The starting design was a nanobody modelled against a DUF1842 domain-containing protein from Rubritalea.

Target sequence: MSTTQTADPSAAANKIGLYKVDLIAGNEGVPGAPILRLSLLVNAATGEVTGQGRITQAVESGDVPISNIKGQVRATGFGEYTKVLSLEGEGFVSFPPPAIGSYLAPFTAHFGLKSDWSGKGGWELKGSQPVEDVPCEAVDHG

Starting nanobody: QVQLQESGGGLVQAGGSLRLSCAASGSTISDYNMGWYRQAPGKQREFVAISYDEKTRYAGSVKGRFTISRDNAKNTVYLQMNSLEPEDTAVYYCNVQVLLRYYWGQGTQVTVSA

The two are predicted to dock like this:
Amino acid sequence: MSTTQTADPSAAANKIGLYKVDLIAGNEGVPGAPILRLSLLVNAATGEVTGQGRITQAVESGDVPISNIKGQVRATGFGEYTKVLSLEGEGFVSFPPPAIGSYLAPFTAHFGLKSDWSGKGGWELKGSQPVEDVPCEAVDHG
Amino acid sequence: QVQLQESGGGLVQAGGSLRLSCAASGSTISDYNMGWYRQAPGKQREFVAISYDEKTRYAGSVKGRFTISRDNAKNTVYLQMNSLEPEDTAVYYCNVQVLLRYYWGQGTQVTVSA
């Protein structure tokens, strides 16, 4: 039985030291909507964030890996939102087949989050449309 | 959704020039990667030119002879083809890449006579 694993390990509480947060952002119920997945390491004392991620689209094969993520989480008094997360990184974009090769595209993301790391925000990968005002939530490490 | 319409194909003598156009609708293309691909009879589709992140990339067989360019005011991408050879005979397809999605035009025939 996995009921002891149903507690959200990234929920609510501020952490001490370094801790991992996995996030998913996007309109998951919308066919073809781009979905951003982030694997972040957060320094609770400084708010410094590092990590990696990837962007997928549910009806397409492949992904866009996001590397060298760096950023900051800051406390805020924004109503029920207690955190602002700002990230930069690079997306590894492959050319359409049969062309071979890829390039690194600038990536940025910003989210307003509650104490449980749920909230809203968006991201942009240069060479595609900005994704705005989509849900964000913490996910189990499964 | 992006729709693409190629034009400018035709018959030309070897050594001649053609300019292909690809008009886009349904979205502004200035932020997207654009490209030209081609398929000769009995062969697989091959890459010709790509415009990405304010840079360009060309297949070796066309480098120095073909130039990809954009006119954002007309929402159009071009392929200027100079010094055409019979081996350039193919259907030319415009492509737009939006993240993981690829949009293709219907193609325009280019025929280069000896």

Every structure and binding outcome here was computed from a model's assessment of the interface, not measured. Numbering is sequential along each chain rather than by an antibody scheme.

The nanobody gathered Tyr37, Phe47, Ile50, Tyr52, Gln97 and Tyr102 around a proline-rich target loop running from Phe95 to Ile100. Its CDR1 met target Tyr103, Ser128 and Gln129, while the tip of CDR3 lay against target Gln57 and Glu60.

The first variant carried T28D, D31Y, R57Y and V98F. Thr28 had no stable contact, Asp31 grazed target Gly127 and Ser128, Arg57 met target Phe95 and the Ile100 backbone, and Val98 brushed target Gln57. The variant outperformed the start in silico and became the incumbent, keeping all four mutations. Tyr31 formed a backbone hydrogen bond with target Ser128 and lay against Gln129 and Pro130, while the other mutated positions kept similar contacts. The added ring packing plausibly helped, though no mutation was tested alone.

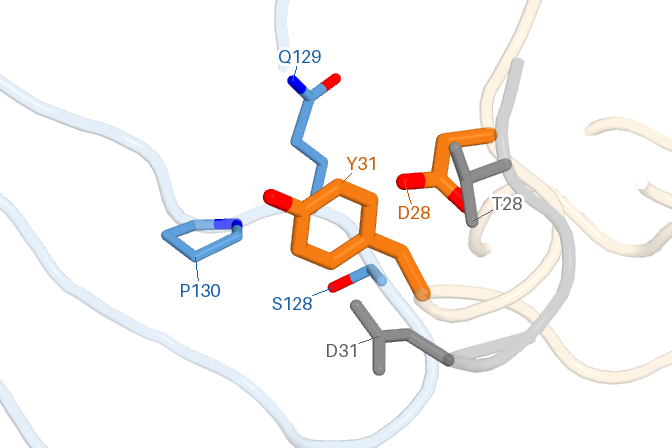
D31Y and T28D with target Ser128, Gln129 and Pro130, showing old side chains in gray, new ones in orange and target residues in blue. In every panel, a dashed line is a polar contact in that particular model; some don't hold up in repeat predictions, and the text doesn't count them.

Next came Y31R, L100A and Y102I. Besides Tyr31, these replaced Leu100, which rested on target Glu60, Asp63 and Val64, and Tyr102, which covered target Pro96 and Pro97. The calculation strongly disfavored the result. It found no reliable binding arrangement, so lost nonpolar packing is only a possible explanation.

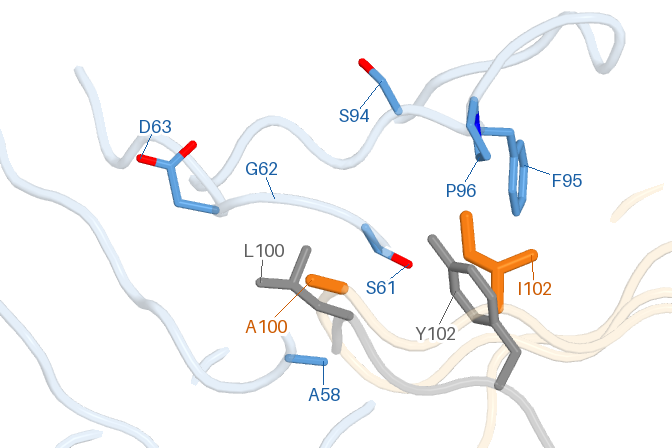
L100A and Y102I with target Ser61 to Asp63 and Ser94 to Pro96.

Y31A, Y32F, I50L and L100R revisited Tyr31 and Leu100, also changing Tyr32, hydrogen-bonded to target Gln129, and Ile50, which touched target Phe95. By the model, this variant was far less likely to bind. It could not be placed with confidence, leaving no contacts to show which mutation mattered.

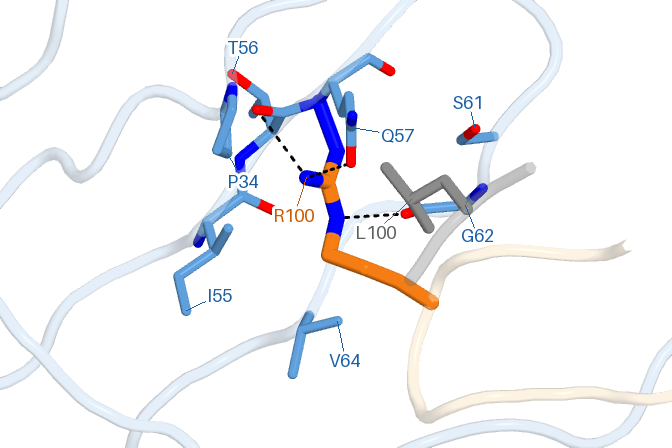
L100R with target Ile55, Gln57 and Val64.

Another variant combined Y31D, M34S, T56E and L99G. Met34 and Thr56 had no lasting contacts, whereas Leu99 touched target Pro34, Gln57 and, like Tyr31, Ser128. It was far inferior by the score. The nanobody shifted, the Gly99 backbone bonded to target Tyr103, and Asp31 and Tyr32 lost hold of the target's Ser128 loop. Removing bulky side chains there may have unseated CDR1.

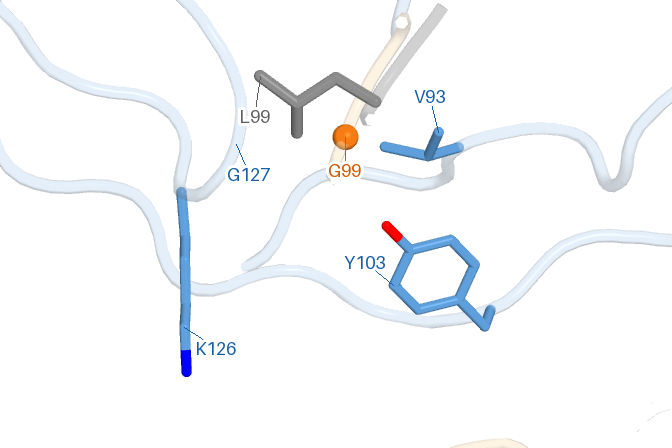
L99G with target Val93, Tyr103, Lys126 and Gly127, the old binder laid onto the new pose.

Y57H, Q97H and Y102D altered residues around the proline-rich loop: Tyr57 lay on target Phe95, Gln97 bonded to the target Ser94 backbone, and Tyr102 covered the prolines. The combination underperformed badly in silico. His57 preserved its predecessor's contacts, but His97 lost the hydrogen bond and Asp102 no longer reached target Pro97. A short carboxylate probably substitutes poorly for an aromatic face against proline.

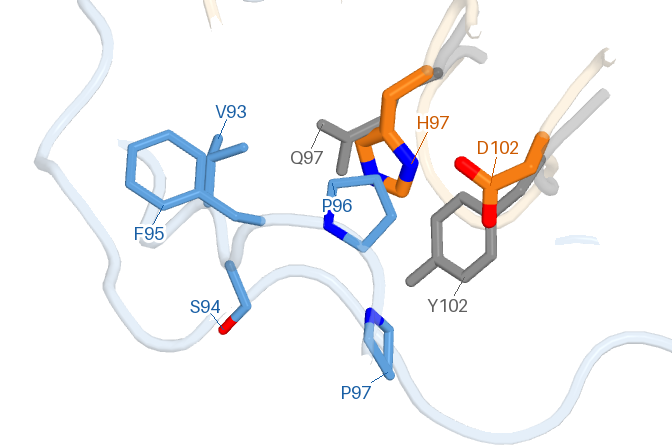
Q97H and Y102D with target Val93 to Pro97.

Y32F, N33D and I50T changed the side chains that hydrogen-bonded to target Gln129 and Tyr103 and leaned on Phe95, respectively. The model judged binding much less likely and offered no dependable pose. Aspartate cannot donate a hydrogen bond as asparagine can, and threonine offers less nonpolar surface than isoleucine; either could have contributed.

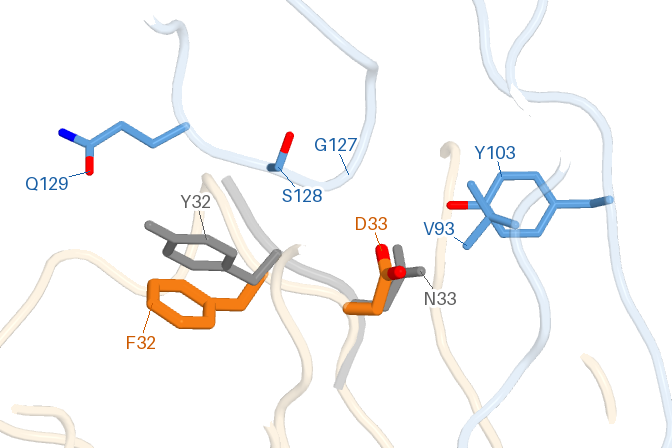
N33D and Y32F with target Tyr103 and Gly127 to Gln129, the variant laid onto the earlier pose.

Y31D, N33V, M34S and F98D replaced the ring on target Gln129 and Pro130, the amide bonded to target Tyr103, the noncontacting Met34, and a phenylalanine skimming target Gln57. This set was heavily disfavored by the calculation. Val33 touched target Tyr103 without a hydrogen bond, both aspartates made only glancing contact, and framework Tyr37 lost its bond to target Pro96. The cost seemingly spread beyond the mutated sites.

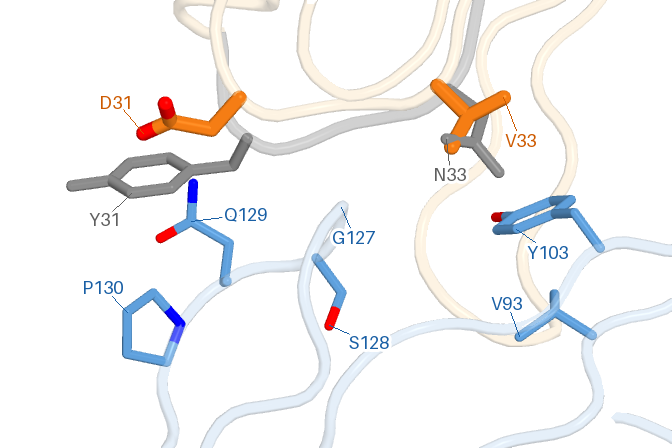
Y31D and N33V with target Tyr103 and Gly127 to Pro130.

Y31T, I50M and Y57L changed the same CDR1 ring along with two neighbors of target Phe95. The variant was inferior to the incumbent by the score. Met50 and Leu57 still met that phenylalanine, but Leu57 lacked the bond to the target Ile100 backbone, and Thr31 only grazed the target. Nonpolar contact apparently did not make up for those losses.

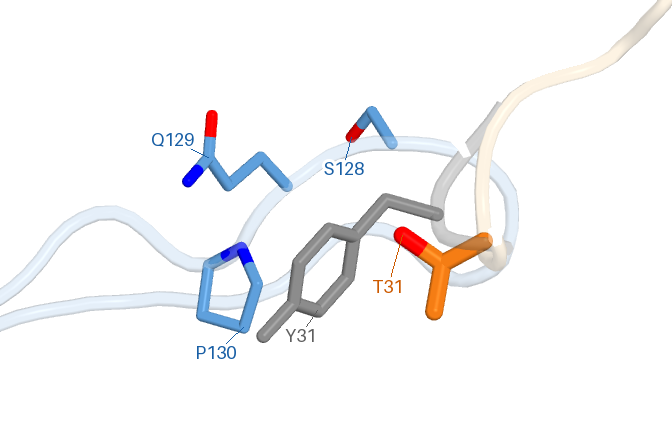
Y31T with target Ser128, Gln129 and Pro130.

Y31S, Y52M, E54D and Y57V followed. Tyr52 had touched target Phe95 and Tyr103, Glu54 had skimmed target Lys126, and Tyr31 and Tyr57 held the contacts already described. In silico, the variant underperformed by a wide margin. Asp54 moved against target Lys126, but Met52 and Val57 both left target Phe95, and Ser31 scarcely reached target Gln129. Losing three aromatic rings probably removed too much packing surface.

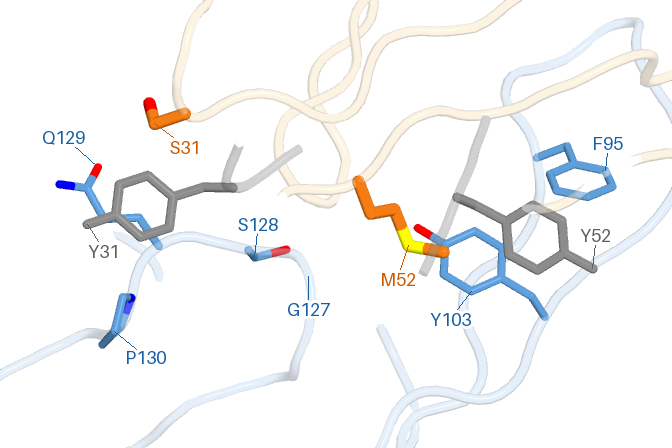
Y31S and Y52M with target Phe95, Tyr103 and Gly127 to Pro130.

Y31D, N33P, M34S and L99G again changed Met34 and removed Tyr31 and Leu99 from target Ser128, now also replacing the asparagine bonded to target Tyr103. The calculation disfavored this variant. In a shifted pose, Asp31 formed a salt bridge with target Lys126, and Pro33 met target Phe95 and Tyr103. These gains seemingly did not repay the contacts lost around target Gln129.

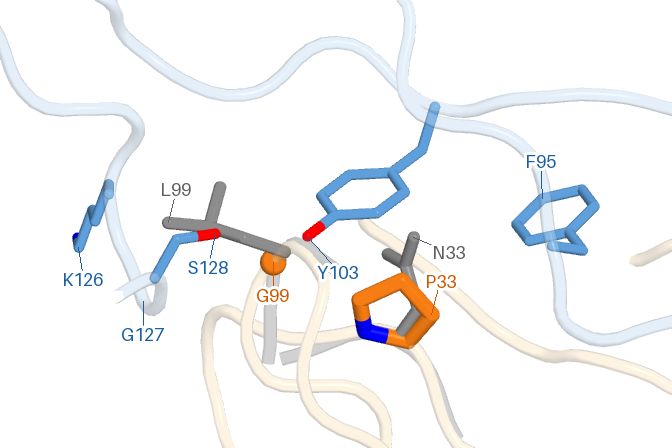
L99G and N33P with target Phe95, Tyr103 and Lys126 to Ser128, the old binder laid onto the new pose.

Y32F, L99Y and R101S came together. Tyr32 had bonded to target Gln129, Leu99 had touched target Pro34, Gln57 and Ser128, and Arg101 had a salt bridge with target Glu60. The variant was superior by the score and became the incumbent, carrying all three mutations forward. Tyr99 nestled among target Pro34, Ile55, Leu125 and Ser128 and hydrogen-bonded to Trp123, suggesting a nonpolar pocket suited to a ring with a polar tip. Ser101 bonded to target Gln57 and Glu60, and Asn33 gained a backbone bond with target Gly127. Phe32 stayed against target Gln129 without a hydrogen bond, so in this combination both that bond and the salt bridge were dispensable.

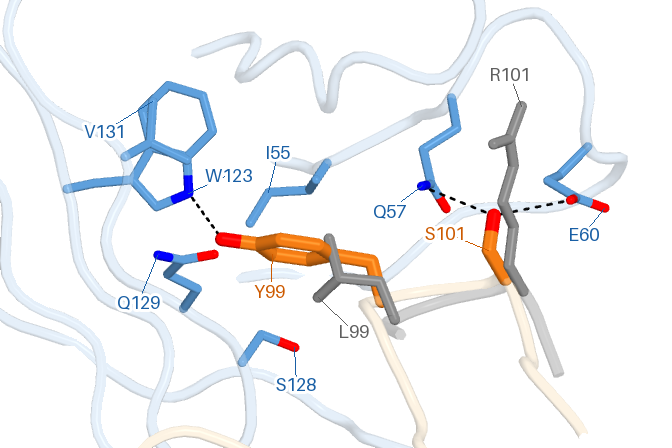
L99Y and R101S with target Ile55, Gln57, Glu60, Trp123 and Ser128.

On this new background, Y52W, S101H and Y102L changed the ring on target Phe95 and Tyr103, the newly bonded serine, and the ring on target Pro96 and Pro97. Binding became far less likely, by the model. Trp52 kept the same partners, but His101 lost the side-chain bond to target Gln57, and Leu102 missed target Pro97. This again hinted that spanning the prolines takes a broad ring.

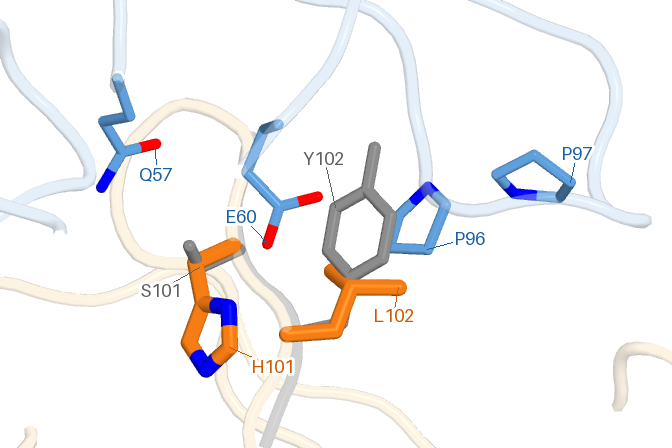
S101H and Y102L with target Gln57, Glu60, Pro96 and Pro97.

Y31F, I50L, S101A and Y102K revisited Ser101 and Tyr102, plus Tyr31 on the target's Ser128 loop and Ile50 on target Phe95. The score rated this variant far inferior. Lys102 gained a salt bridge with target Glu60 but left Pro97, Ala101 kept only its backbone bond, and Phe31 lost target Pro130 and the bond to Ser128. The new charge pair apparently could not compensate.

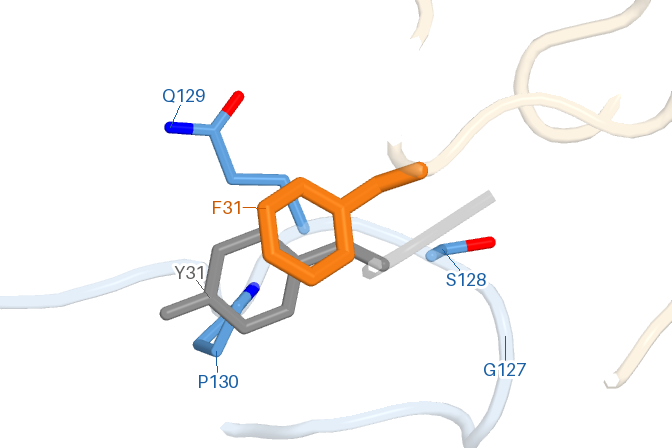
Y31F with target Gly127 to Pro130.

F98M, L100T and S101Y reworked CDR3, where Phe98 now touched target Pro34, and Leu100 and Ser101 both held target Gln57 through their backbones. The variant underperformed the incumbent in silico. Thr100 bonded to target Ser61 and Tyr101 met target Val59, but Met98 left target Pro34. The bonds to target Gln57 also vanished, probably loosening the loop.

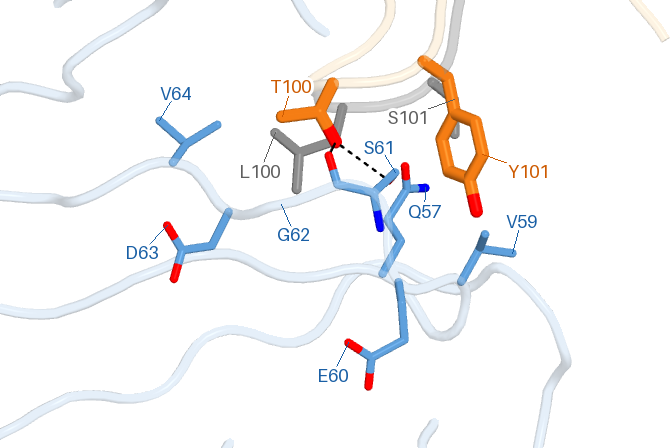
L100T and S101Y with target Gln57 and Val59 to Val64.

Y52F, Q97R, L100V and S101Y altered those same partners of target Gln57, along with Tyr52 on target Phe95 and Gln97 at target Ser94 and Pro96. This variant was strongly disfavored by the calculation, and its placement was too uncertain to interpret. A long, charged arginine may have fitted poorly where glutamine had met the target backbone.

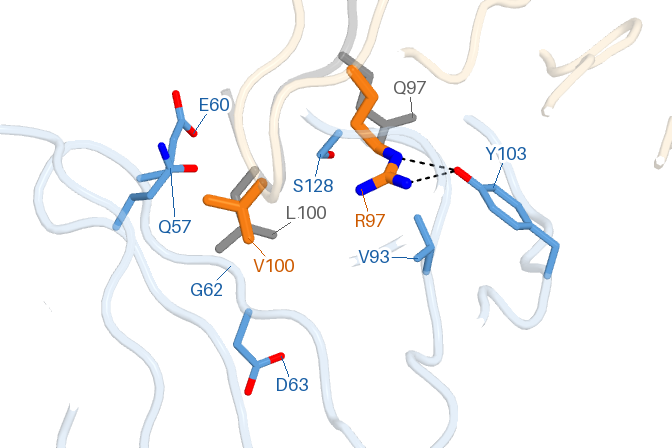
L100V and Q97R with target Gln57, Glu60, Asp63, Val93 and Tyr103.

N33V, Q97G, Y99L and S101R replaced side chains hydrogen-bonded to target Tyr103, Ser94, Trp123 and Gln57, respectively. The model found the variant much less likely to bind and settled on no trustworthy pose. Giving up these polar anchors together is a plausible cause.

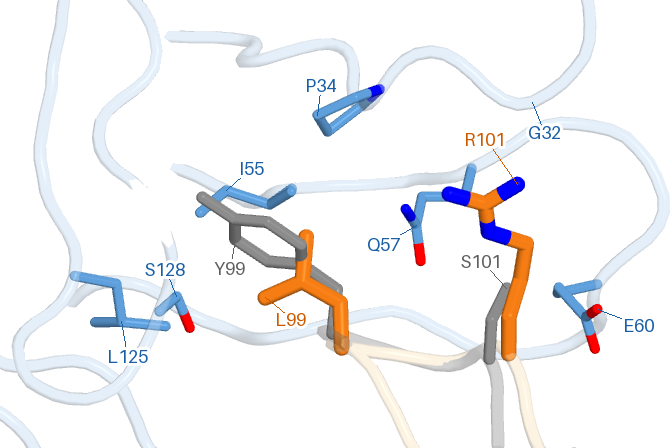
Y99L and S101R with target Pro34, Ile55, Gln57, Glu60 and Leu125.

The best design overall therefore carried T28D, D31Y, Y32F, R57Y, V98F, L99Y and R101S. It was far superior to the start by the score, with a confidently predicted interface.

Final nanobody: QVQLQESGGGLVQAGGSLRLSCAASGSDISYFNMGWYRQAPGKQREFVAISYDEKTYYAGSVKGRFTISRDNAKNTVYLQMNSLEPEDTAVYYCNVQFYLSYYWGQGTQVTVSA

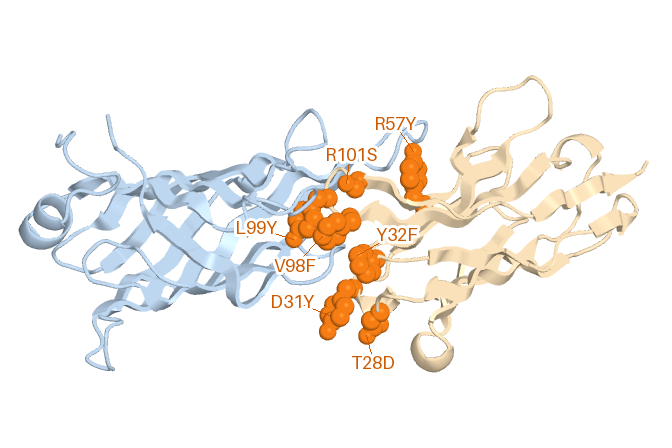
The final complex, with the target pale blue, the binder pale orange and side chains that differ from the start as orange spheres.

For this target, the predictions favor aromatic and nonpolar side chains around the proline-rich loop: binder Tyr37 and Phe47, then Ile50, Tyr52 and Tyr57 on target Phe95, and binder Tyr102 across target Pro96 and Pro97. They also favor binder Tyr31 against target Gln129 and Pro130, Tyr99 reaching target Trp123, and Leu100 beside target Val64. Neutral polar side chains complete the interface, with Asn33 bonding to target Tyr103, Gln97 to target Ser94, and Ser101 to target Gln57 and Glu60.

The predictions argue against replacing the tyrosines at binder positions 31 and 102, shrinking positions 99 and 100, or trading ring packing for a salt bridge. Because mutations always came in groups, each of these preferences remains an inference.